# Nanobody design against a SnoaL-like domain-containing protein

The target is a SnoaL-like domain-containing protein from Actinomycetes.

Target sequence: MSNKDVVAGFFAAGEADDVAAAIAHFAEDGVWIAAEGPEPGTTYRKPAMSELLTKLITVRKEYEAKGVKIAYGDLVEAGDKVYLEIVISLDGKVLDRSVDVFTVVDGRIAVKDVYRKA

Starting nanobody (both chains are numbered sequentially, without an antibody scheme): EVQLVESGGGLVQAGGSLRLSCVASGIDFFVALLAWYRQPPGNERDWVATIFFSSTNYADSVKGRFTVSRDNAKNTLYLQMNSLEPEDTATYYCWDFLNDIWGQGTLVTVSS

A model of the two together, with the target as the first chain:
């Protein structure tokens, strides 16, 4: 299973609303680092990242029901990193652009690092 | 119970500056899509600016003069308005996209 396949599995579980399965892709000491907050960003460990993902799934559904589009780019693997561009739009107008950078070690996500264009 | 309350409007001379605030309750600011609109006297509401996470977008008529920002810790949305022109005269509203909730508005009058 490639590092890309691990990350794809994380997103597939999230799209299926299966928070437990999605978070199981993280290593036990894995971290999700938000774009916001002081260097390196607000950092979530497993219990807190499960709560965060639950909230993001709920909000995603509400936004999509109101016409927001979320476009995922292709997963790009380079060494132990996997990169994903995400563009969020409404009525053809871009609302947000971000890049997720995943570090994958031994088949588990060690770091999900989020970068967001201002 | 989602509520938005605008403040900071008033009378200002052309070329002047004004900062509007919108204090929100019942909204998770981290994930909120928020906007400023304005309604000139006798006209419809026009979009002014949008903020979502750290991304901002502006109507062409205000680009370079207005800046939208927010303070998540204070649940407050701001609109800094510089180089004001008489055509900026309007009631300014903040709006939360997800809940489709508007504030009561704050009047800005720009004198020539």
């Amino acid at each position: 299973m490639s590092n890309k396949d691990v990350v794809a599995g994380f997103f597939a579980a999230g799209e299926a609303d299966d928070v437990a399965a999605a978070i199981a892709h993280f290593a036990e000491d894995g971290v999700w680092i938000a774009a916001e907050g002081p260097e390196p960003g607000t950092t979530y460990r497993k219990p807190a990242m499960s709560e965060l993902l639950t909230k993001l799934i709920t909000v995603r559904k509400e936004y999509e029901a109101k016409g927001v589009k979320i476009a995922y780019g292709d997963l790009v693997e380079a060494g132990d990193k996997v990169y994903l561009e995400i563009v969020i739009s409404l009525d053809g107008k871009v609302l947000d652009r971000s890049v997720d950078v995943f570090t994958v070690v031994d088949g588990r996500i060690a770091v999900k690092d989020v970068y967001r264009k201002a | 119970e989602v509520q938005l309350v605008e403040s900071g409007g008033g009378l200002v001379q052309a070329g002047g500056s004004l900062r509007l605030s919108c204090v929100a309750s019942g909204i998770d600011f981290f994930v909120a899509l928020l906007a400023w609109y304005r309604q000139p006297p006798g006209n419809e509401r026009d979009w002014v600016a949008t903020i979502f996470f750290s991304s901002t977008n502006y109507a062409d008529s205000v680009k370079g003069r207005f800046t939208v920002s927010r303070d998540n810790a204070k649940n407050t949305l701001y609109l800094q308005m510089n180089s004001l022109e008489p055509e900026d005269t309007a009631t300014y509203y903040c709006w939360d996209f997800l809940n489709d909730i508007w504030g009561q508005g704050t009047l800005v009058t720009v004198s020539s």

All structures and binding changes here are computed predictions, not laboratory measurements.

## CDR1 and CDR2 against the target's helix and strands

Step 1. Put plainly, does V31L in the binder's CDR1 help or harm predicted binding?

Prediction: It helps. The binder's V31 rests against the target's V59. Leucine keeps that contact and a backbone hydrogen bond to the target's Y63, while also reaching K55 and L56 on the same helix. Fuller coverage of this largely nonpolar patch probably outweighs the hydrogen bonds that the binder's S55 loses to the target's D96 and K117. V31L is carried forward.

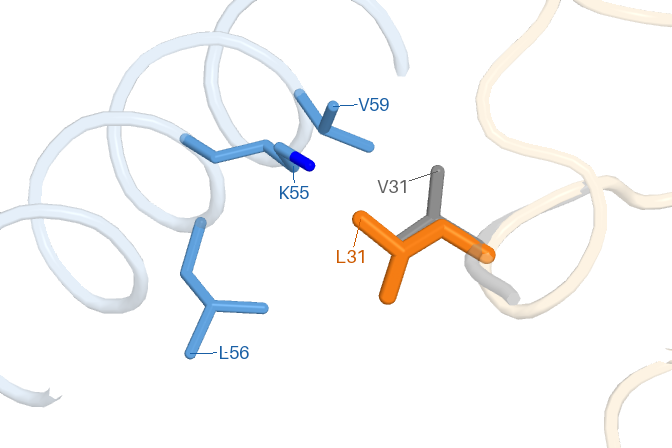
V31L beside the target's K55, L56 and V59, with the old side chain gray, the new one orange and target residues blue. Only one of the repeated predictions is pictured each time, with dashes for its possible hydrogen bonds; some don't hold up in repeat predictions, and the text doesn't count them.

Step 2. Is S55G in CDR2 expected to strengthen the binder's hold on the target?

Prediction: Yes, it strengthens binding. In the best design so far, the binder's S55 hydrogen-bonds to the backbone of the target's L95, a residue that glycine only grazes. The gains come nearby: the binder's W47 meets the target's K93, S54 meets the target's A118, and N57 hydrogen-bonds to the backbone of the target's V94. Glycine's flexibility may let the loop settle differently. S55G is kept.

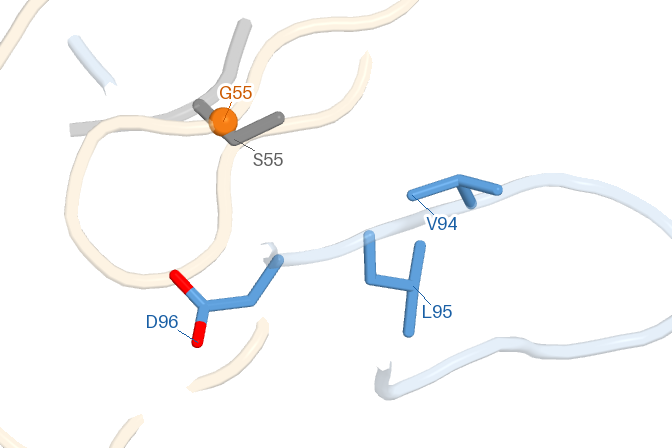
S55G with the target's V94, L95 and D96.

Step 3. Assuming the L31D variant were built, would it be expected to beat the best design so far?

Prediction: Probably not; it would fall far short. Aspartate forms a salt bridge with the target's K55 and keeps the backbone bond to Y63, but gives up leucine's packing along the helix. The binder's F53 also loses contact with the target's D96. A charge pair seems a poor trade for covering the target's L56 and V59, so the binder keeps L31.

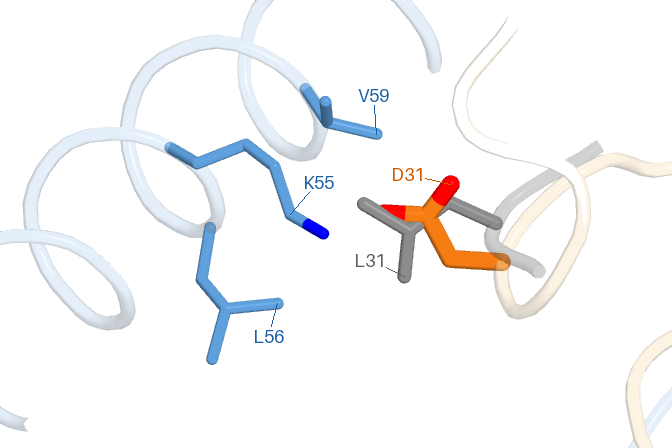
L31D with the target's K55, L56 and V59.

Step 4. Might the binder's G55F variant be expected to bind more poorly?

Prediction: No; binding should be similar. Where glycine makes little contact, phenylalanine lies against the target's K93 and L95. In exchange, the binder's L33, W47 and N57 lose their contacts with the target's L95, K93 and V94, respectively. There is room for a ring here, but gains and losses appear to cancel. Glycine stays.

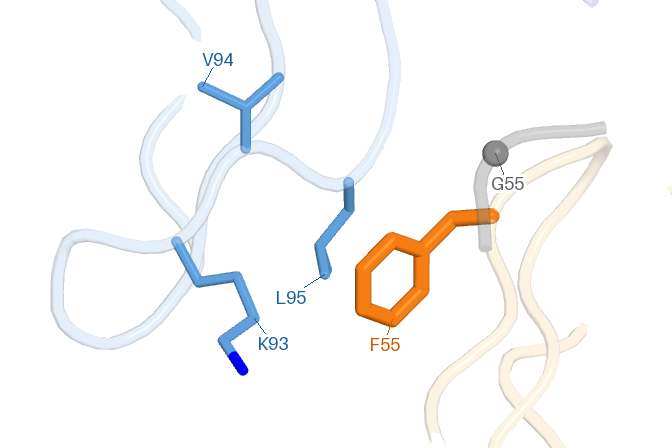
G55F with the target's K93, V94 and L95.

Step 5. In deciding which designs to keep, should we expect F53E in CDR2 to bind worse than the best design so far?

Prediction: Yes, far worse. The binder's F53 sits against the target's D96 and R116. Glutamate touches both and adds a salt bridge to R116, while the binder's F30 gains contact with the target's L52 and W47 loses the target's K93. An aromatic face can lie well against arginine, whereas a carboxylate is costly to strip of water and may be repelled by D96. That could explain the drop, and F53 is retained.

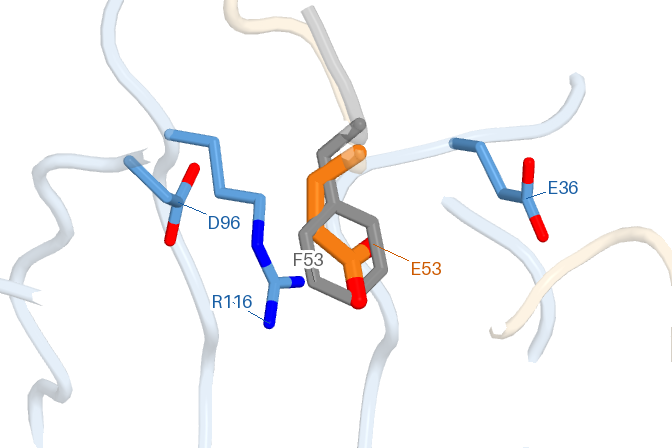
F53E with the target's E36, D96 and R116.

## CDR2 near the target's C-terminus, and CDR3 on the helix

Step 6. Do S54K and N57F, made together in CDR2, help or harm predicted binding?

Prediction: They help. Lysine keeps serine's contact with the target's A118 but not its hydrogen bond to the K117 backbone. Phenylalanine trades asparagine's bond to the target's V94 backbone for packing against L95. Meanwhile the binder's L33 leaves the target's L95, and W47 leaves the target's K93. Covering a leucine with a ring is a plausible gain, though neither replacement can be credited alone. Both are carried forward.

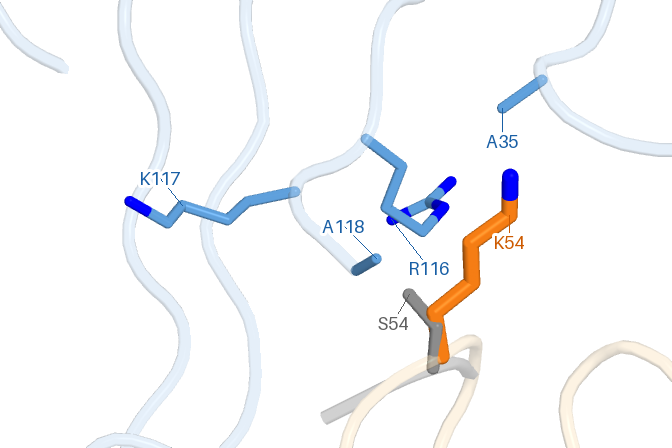
S54K with the target's A35, R116, K117 and A118.

Step 7. Are F53Y in CDR2 and L98I in CDR3 together expected to tighten the binder's grip?

Prediction: No, binding gets weaker. Tyrosine touches the target's D96 and R116 just as phenylalanine does, and isoleucine touches the target's E62 and Y63 just as leucine does. The contacts do not explain the loss, which could come from either replacement. Neither is kept.

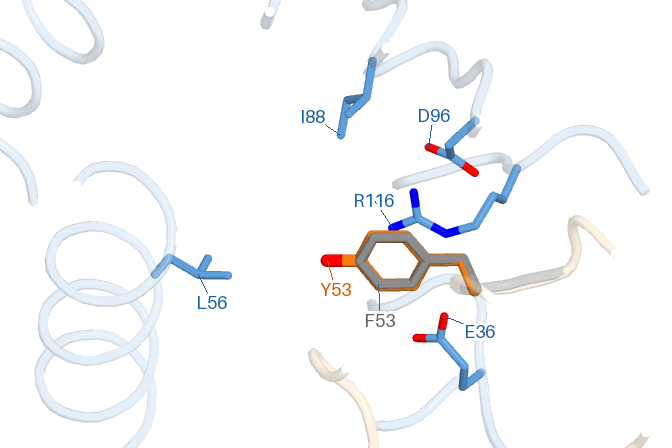
F53Y with the target's E36, L56, I88, D96 and R116.

## CDR1 and CDR3 around the target's Y63

Step 8. If a binder with L33F and L98N were made, would it be expected to outdo the best design so far?

Prediction: Probably not; it would fall well behind. Both original leucines press against the target's Y63, with L33 adding a backbone hydrogen bond to it and L98 also touching the target's E62. The variant has no reliably modelled position on the target, so its contacts cannot be read. Changing both neighbours of Y63 may disturb the fit, but the cause is unresolved. Both leucines stay.

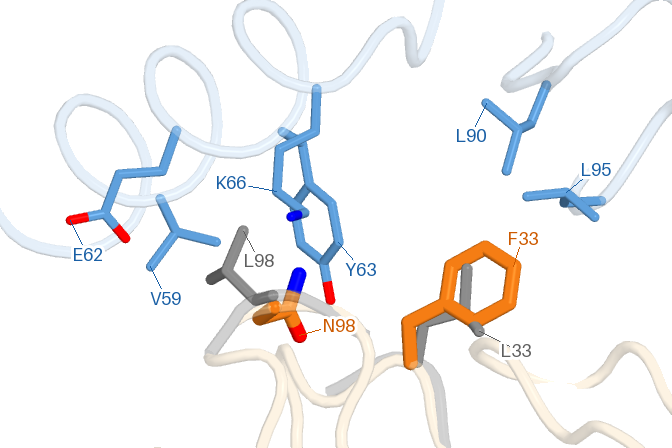
L98N and L33F, laid onto the earlier design's pose, with the target's V59, E62, Y63, K66, L90 and L95.

Step 9. Might L31A in the binder be expected to bind the target less well?

Prediction: Yes, poorer binding is expected. Alanine preserves the backbone bond to the target's Y63 but is too short to pack against K55, L56 and V59. The binder's F30 picks up the target's L56, apparently without making up the difference. Because alanine brings no charge, this suggests that leucine's packing matters in its own right. L31 remains.

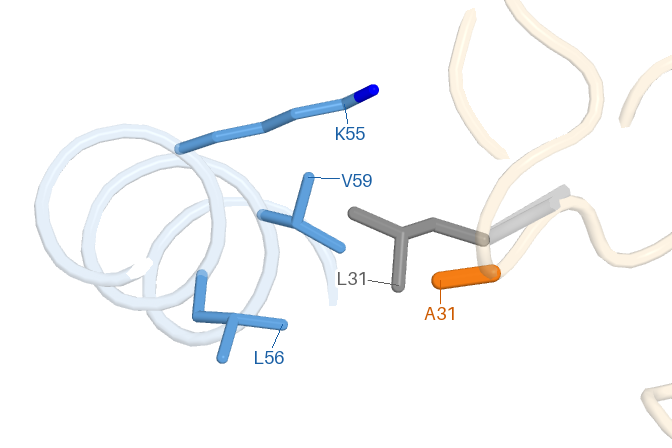
L31A with the target's K55, L56 and V59.

Step 10. When choosing what to keep, should we expect a binder with F30D and L98Y to do worse than the best design so far?

Prediction: Yes, worse. The binder's F30 only brushes the target's L52, and aspartate finds no lasting partner. Tyrosine keeps leucine's contacts with the target's E62 and Y63, reaches V59, and adds a backbone hydrogen bond to K66. The binder's F97 gains a similar bond and F57 meets the target's K93, but L33 stops packing against the target's Y63. That loss may matter, although this step cannot separate the replacements. The pair is dropped.

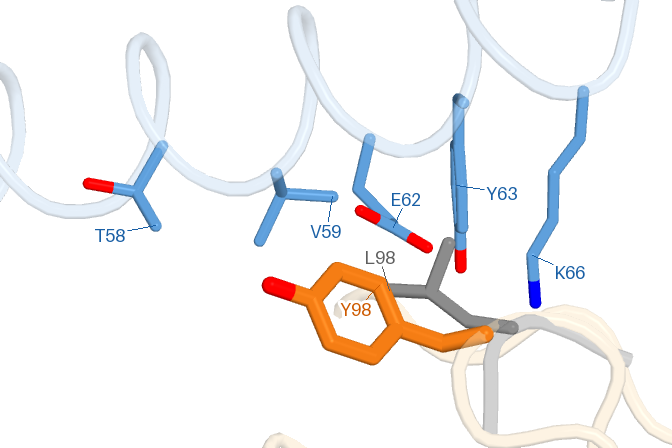
L98Y with the target's T58, V59, E62, Y63 and K66.

Step 11. In plain terms, does L33V help or harm the binder's predicted binding?

Prediction: It harms it greatly. Valine retains the backbone hydrogen bond to the target's Y63, but its shorter side chain no longer packs against that tyrosine. No other contact changes, which points to side-chain contact with Y63 as an important part of the interface. The binder keeps L33.

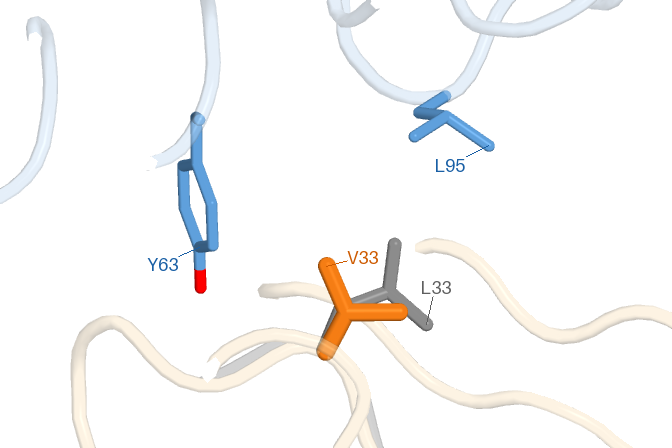
L33V with the target's Y63 and L95.

Step 12. Is L98Y alone expected to strengthen the binder's hold?

Prediction: No, it weakens binding. As in step 10, tyrosine adds the target's V59 to leucine's contacts, and the backbones of the binder's F97 and Y98 bond to the target's K66. The binder's L33 again loses its packing against the target's Y63. L98Y is therefore enough to cause a loss without F30D, perhaps because its ring shifts the fit around Y63. L98 stays.

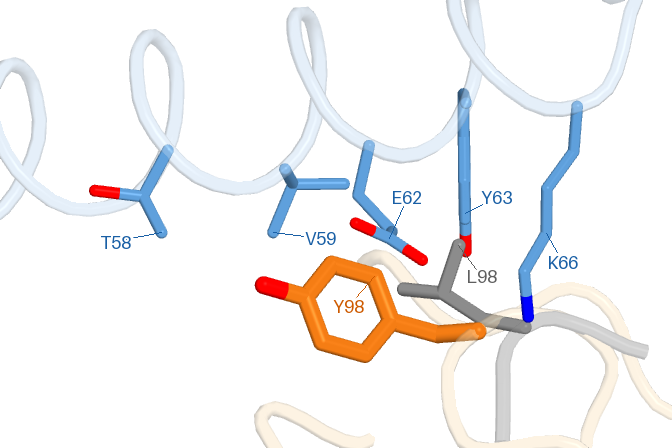
L98Y with the target's T58, V59, E62, Y63 and K66.

## The rim and centre of the interface

Step 13. Supposing a binder with G55S and F57H were built, would it be expected to surpass the best design so far?

Prediction: Probably not; it would fall short. Serine touches the target's L95 more fully than glycine and hydrogen-bonds to its backbone. Histidine bonds to the backbone of the target's V94 but gives up phenylalanine's packing against L95. This resembles the polar arrangement left behind in steps 2 and 6, and such bonds may gain little over bonds to water. The effects cannot be separated, and neither replacement is kept.

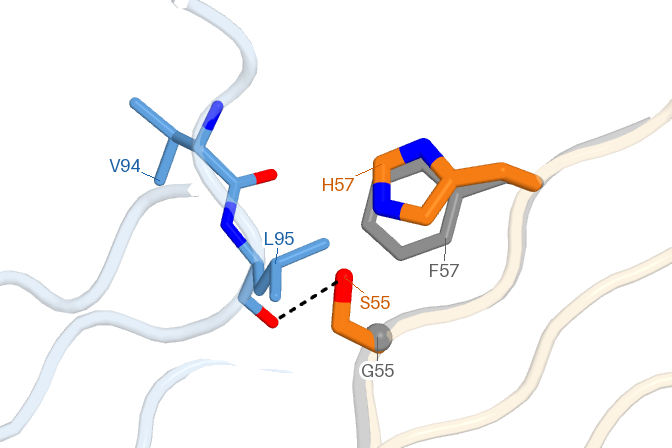
F57H and G55S with the target's V94 and L95.

Step 14. Might L31I together with F97W be expected to make a poorer binder?

Prediction: Yes, a much poorer one. Isoleucine keeps the target's L56 and V59 and the backbone bond to Y63, but misses K55. In CDR3, tryptophan meets the same target residues as phenylalanine: Y63, K66, V68 and L90. It and the binder's L98 gain backbone bonds to the target's K66, while L33 again loses its packing against the target's Y63. The larger ring may shift the fit, but isoleucine could also be responsible. Both are set aside.

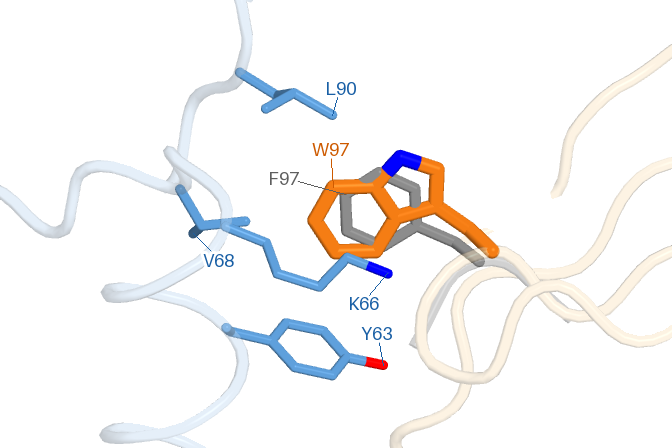
F97W with the target's Y63, K66, V68 and L90.

Step 15. As we sort the designs, should we expect F30L with L33Y in CDR1 to bind worse than the best design so far?

Prediction: No, about the same. Leucine at the binder's position 30 makes no stable contact, surrendering only a light touch on the target's L52. Tyrosine at 33 preserves both the packing and the backbone bond to the target's Y63, and also reaches L95. In this pairing a ring is tolerated at 33, so size alone is unlikely to explain step 8. The best design so far is unchanged.

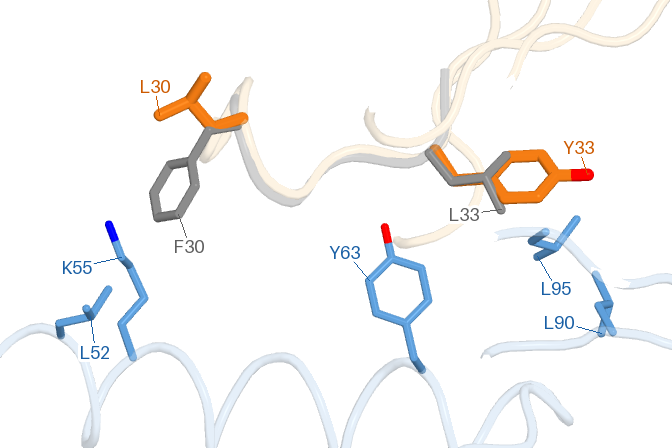
L33Y and F30L with the target's L52, K55, Y63, L90 and L95.

Step 16. Simply put, do G55V and F97Y together help or harm the binder's predicted binding?

Prediction: They do considerable harm. Valine packs against the target's L95, which glycine hardly reaches. Tyrosine keeps the target's Y63, K66 and L90 and hydrogen-bonds to the K66 backbone, but loses V68. The binder's F30 and F57 gain the target's E36 and K93, respectively, while K54 leaves the target's A118. The hydroxyl may suit this mostly nonpolar site poorly, or branched valine may strain CDR2. Neither replacement is carried forward.

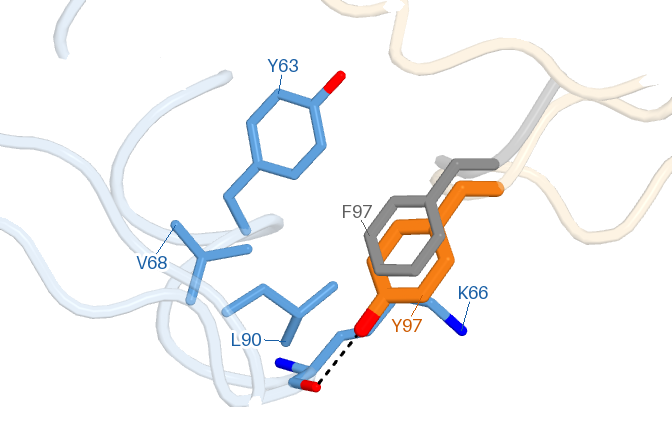
F97Y with the target's Y63, K66, V68 and L90.

Step 17. Is F30M expected to strengthen how the binder holds the target?

Prediction: No, binding stays roughly where it is. Methionine exchanges phenylalanine's glancing contact with the target's L52 for packing against E36. Together with step 15, this suggests that the binder's position 30 is peripheral. F30 stays.

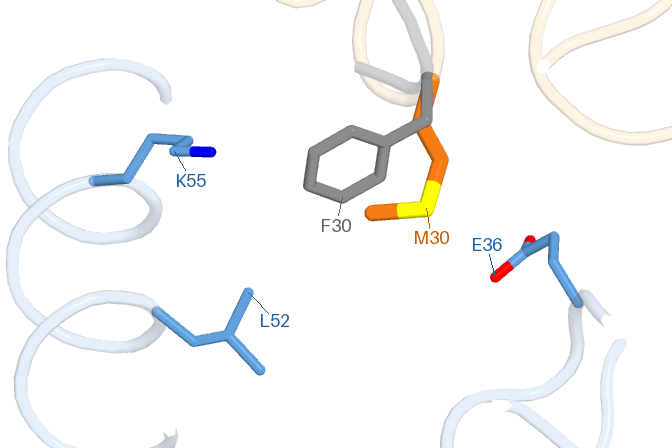
F30M with the target's E36, L52 and K55.

## The whole interface

The best design overall comes from step 6 and carries V31L, S54K, S55G and N57F. It is predicted to bind far better than the starting nanobody, with a confidently modelled interface.

Its sequence: EVQLVESGGGLVQAGGSLRLSCVASGIDFFLALLAWYRQPPGNERDWVATIFFKGTFYADSVKGRFTVSRDNAKNTLYLQMNSLEPEDTATYYCWDFLNDIWGQGTLVTVSS

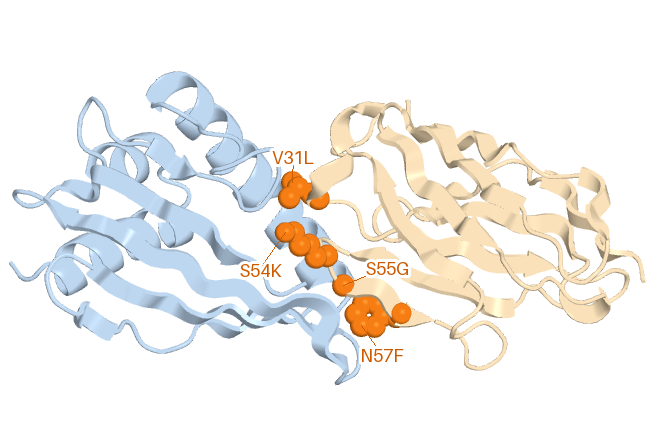
The whole final complex, with the target pale blue, the binder pale orange and side chains that differ from the start as orange spheres.

## What the target wants from a binder

The predictions favor nonpolar packing around the target's Y63 and along its helix. At the binder's position 31, leucine covers the target's K55, L56 and V59. Position 33 needs a side chain that reaches the target's Y63, as leucine does and tyrosine can. The binder's F97 and L98 complete this patch, and every variant that alters either fares worse, though only L98Y is tried alone.

Along the target's strands, the predictions favor phenylalanine at the binder's position 53, against the target's D96 and R116. They also favor the binder's K54 and F57 as a pair, touching the target's A118 and L95. At binder position 55, glycine beats serine and phenylalanine matches glycine, while position 30 accepts methionine. The binder's D28 forms a salt bridge with the target's K55, and F52 nestles among the target's Y63, I88, L95 and D96, but neither is varied, so their importance is untested.

The predictions argue against shortening the binder's side chains at 31 or 33, placing acidic residues at 31 or 53, and using tyrosine at 98. Above all, they favor keeping close hydrophobic and aromatic packing around the target's Y63 and R116 over trading it for a new salt bridge or hydrogen bond.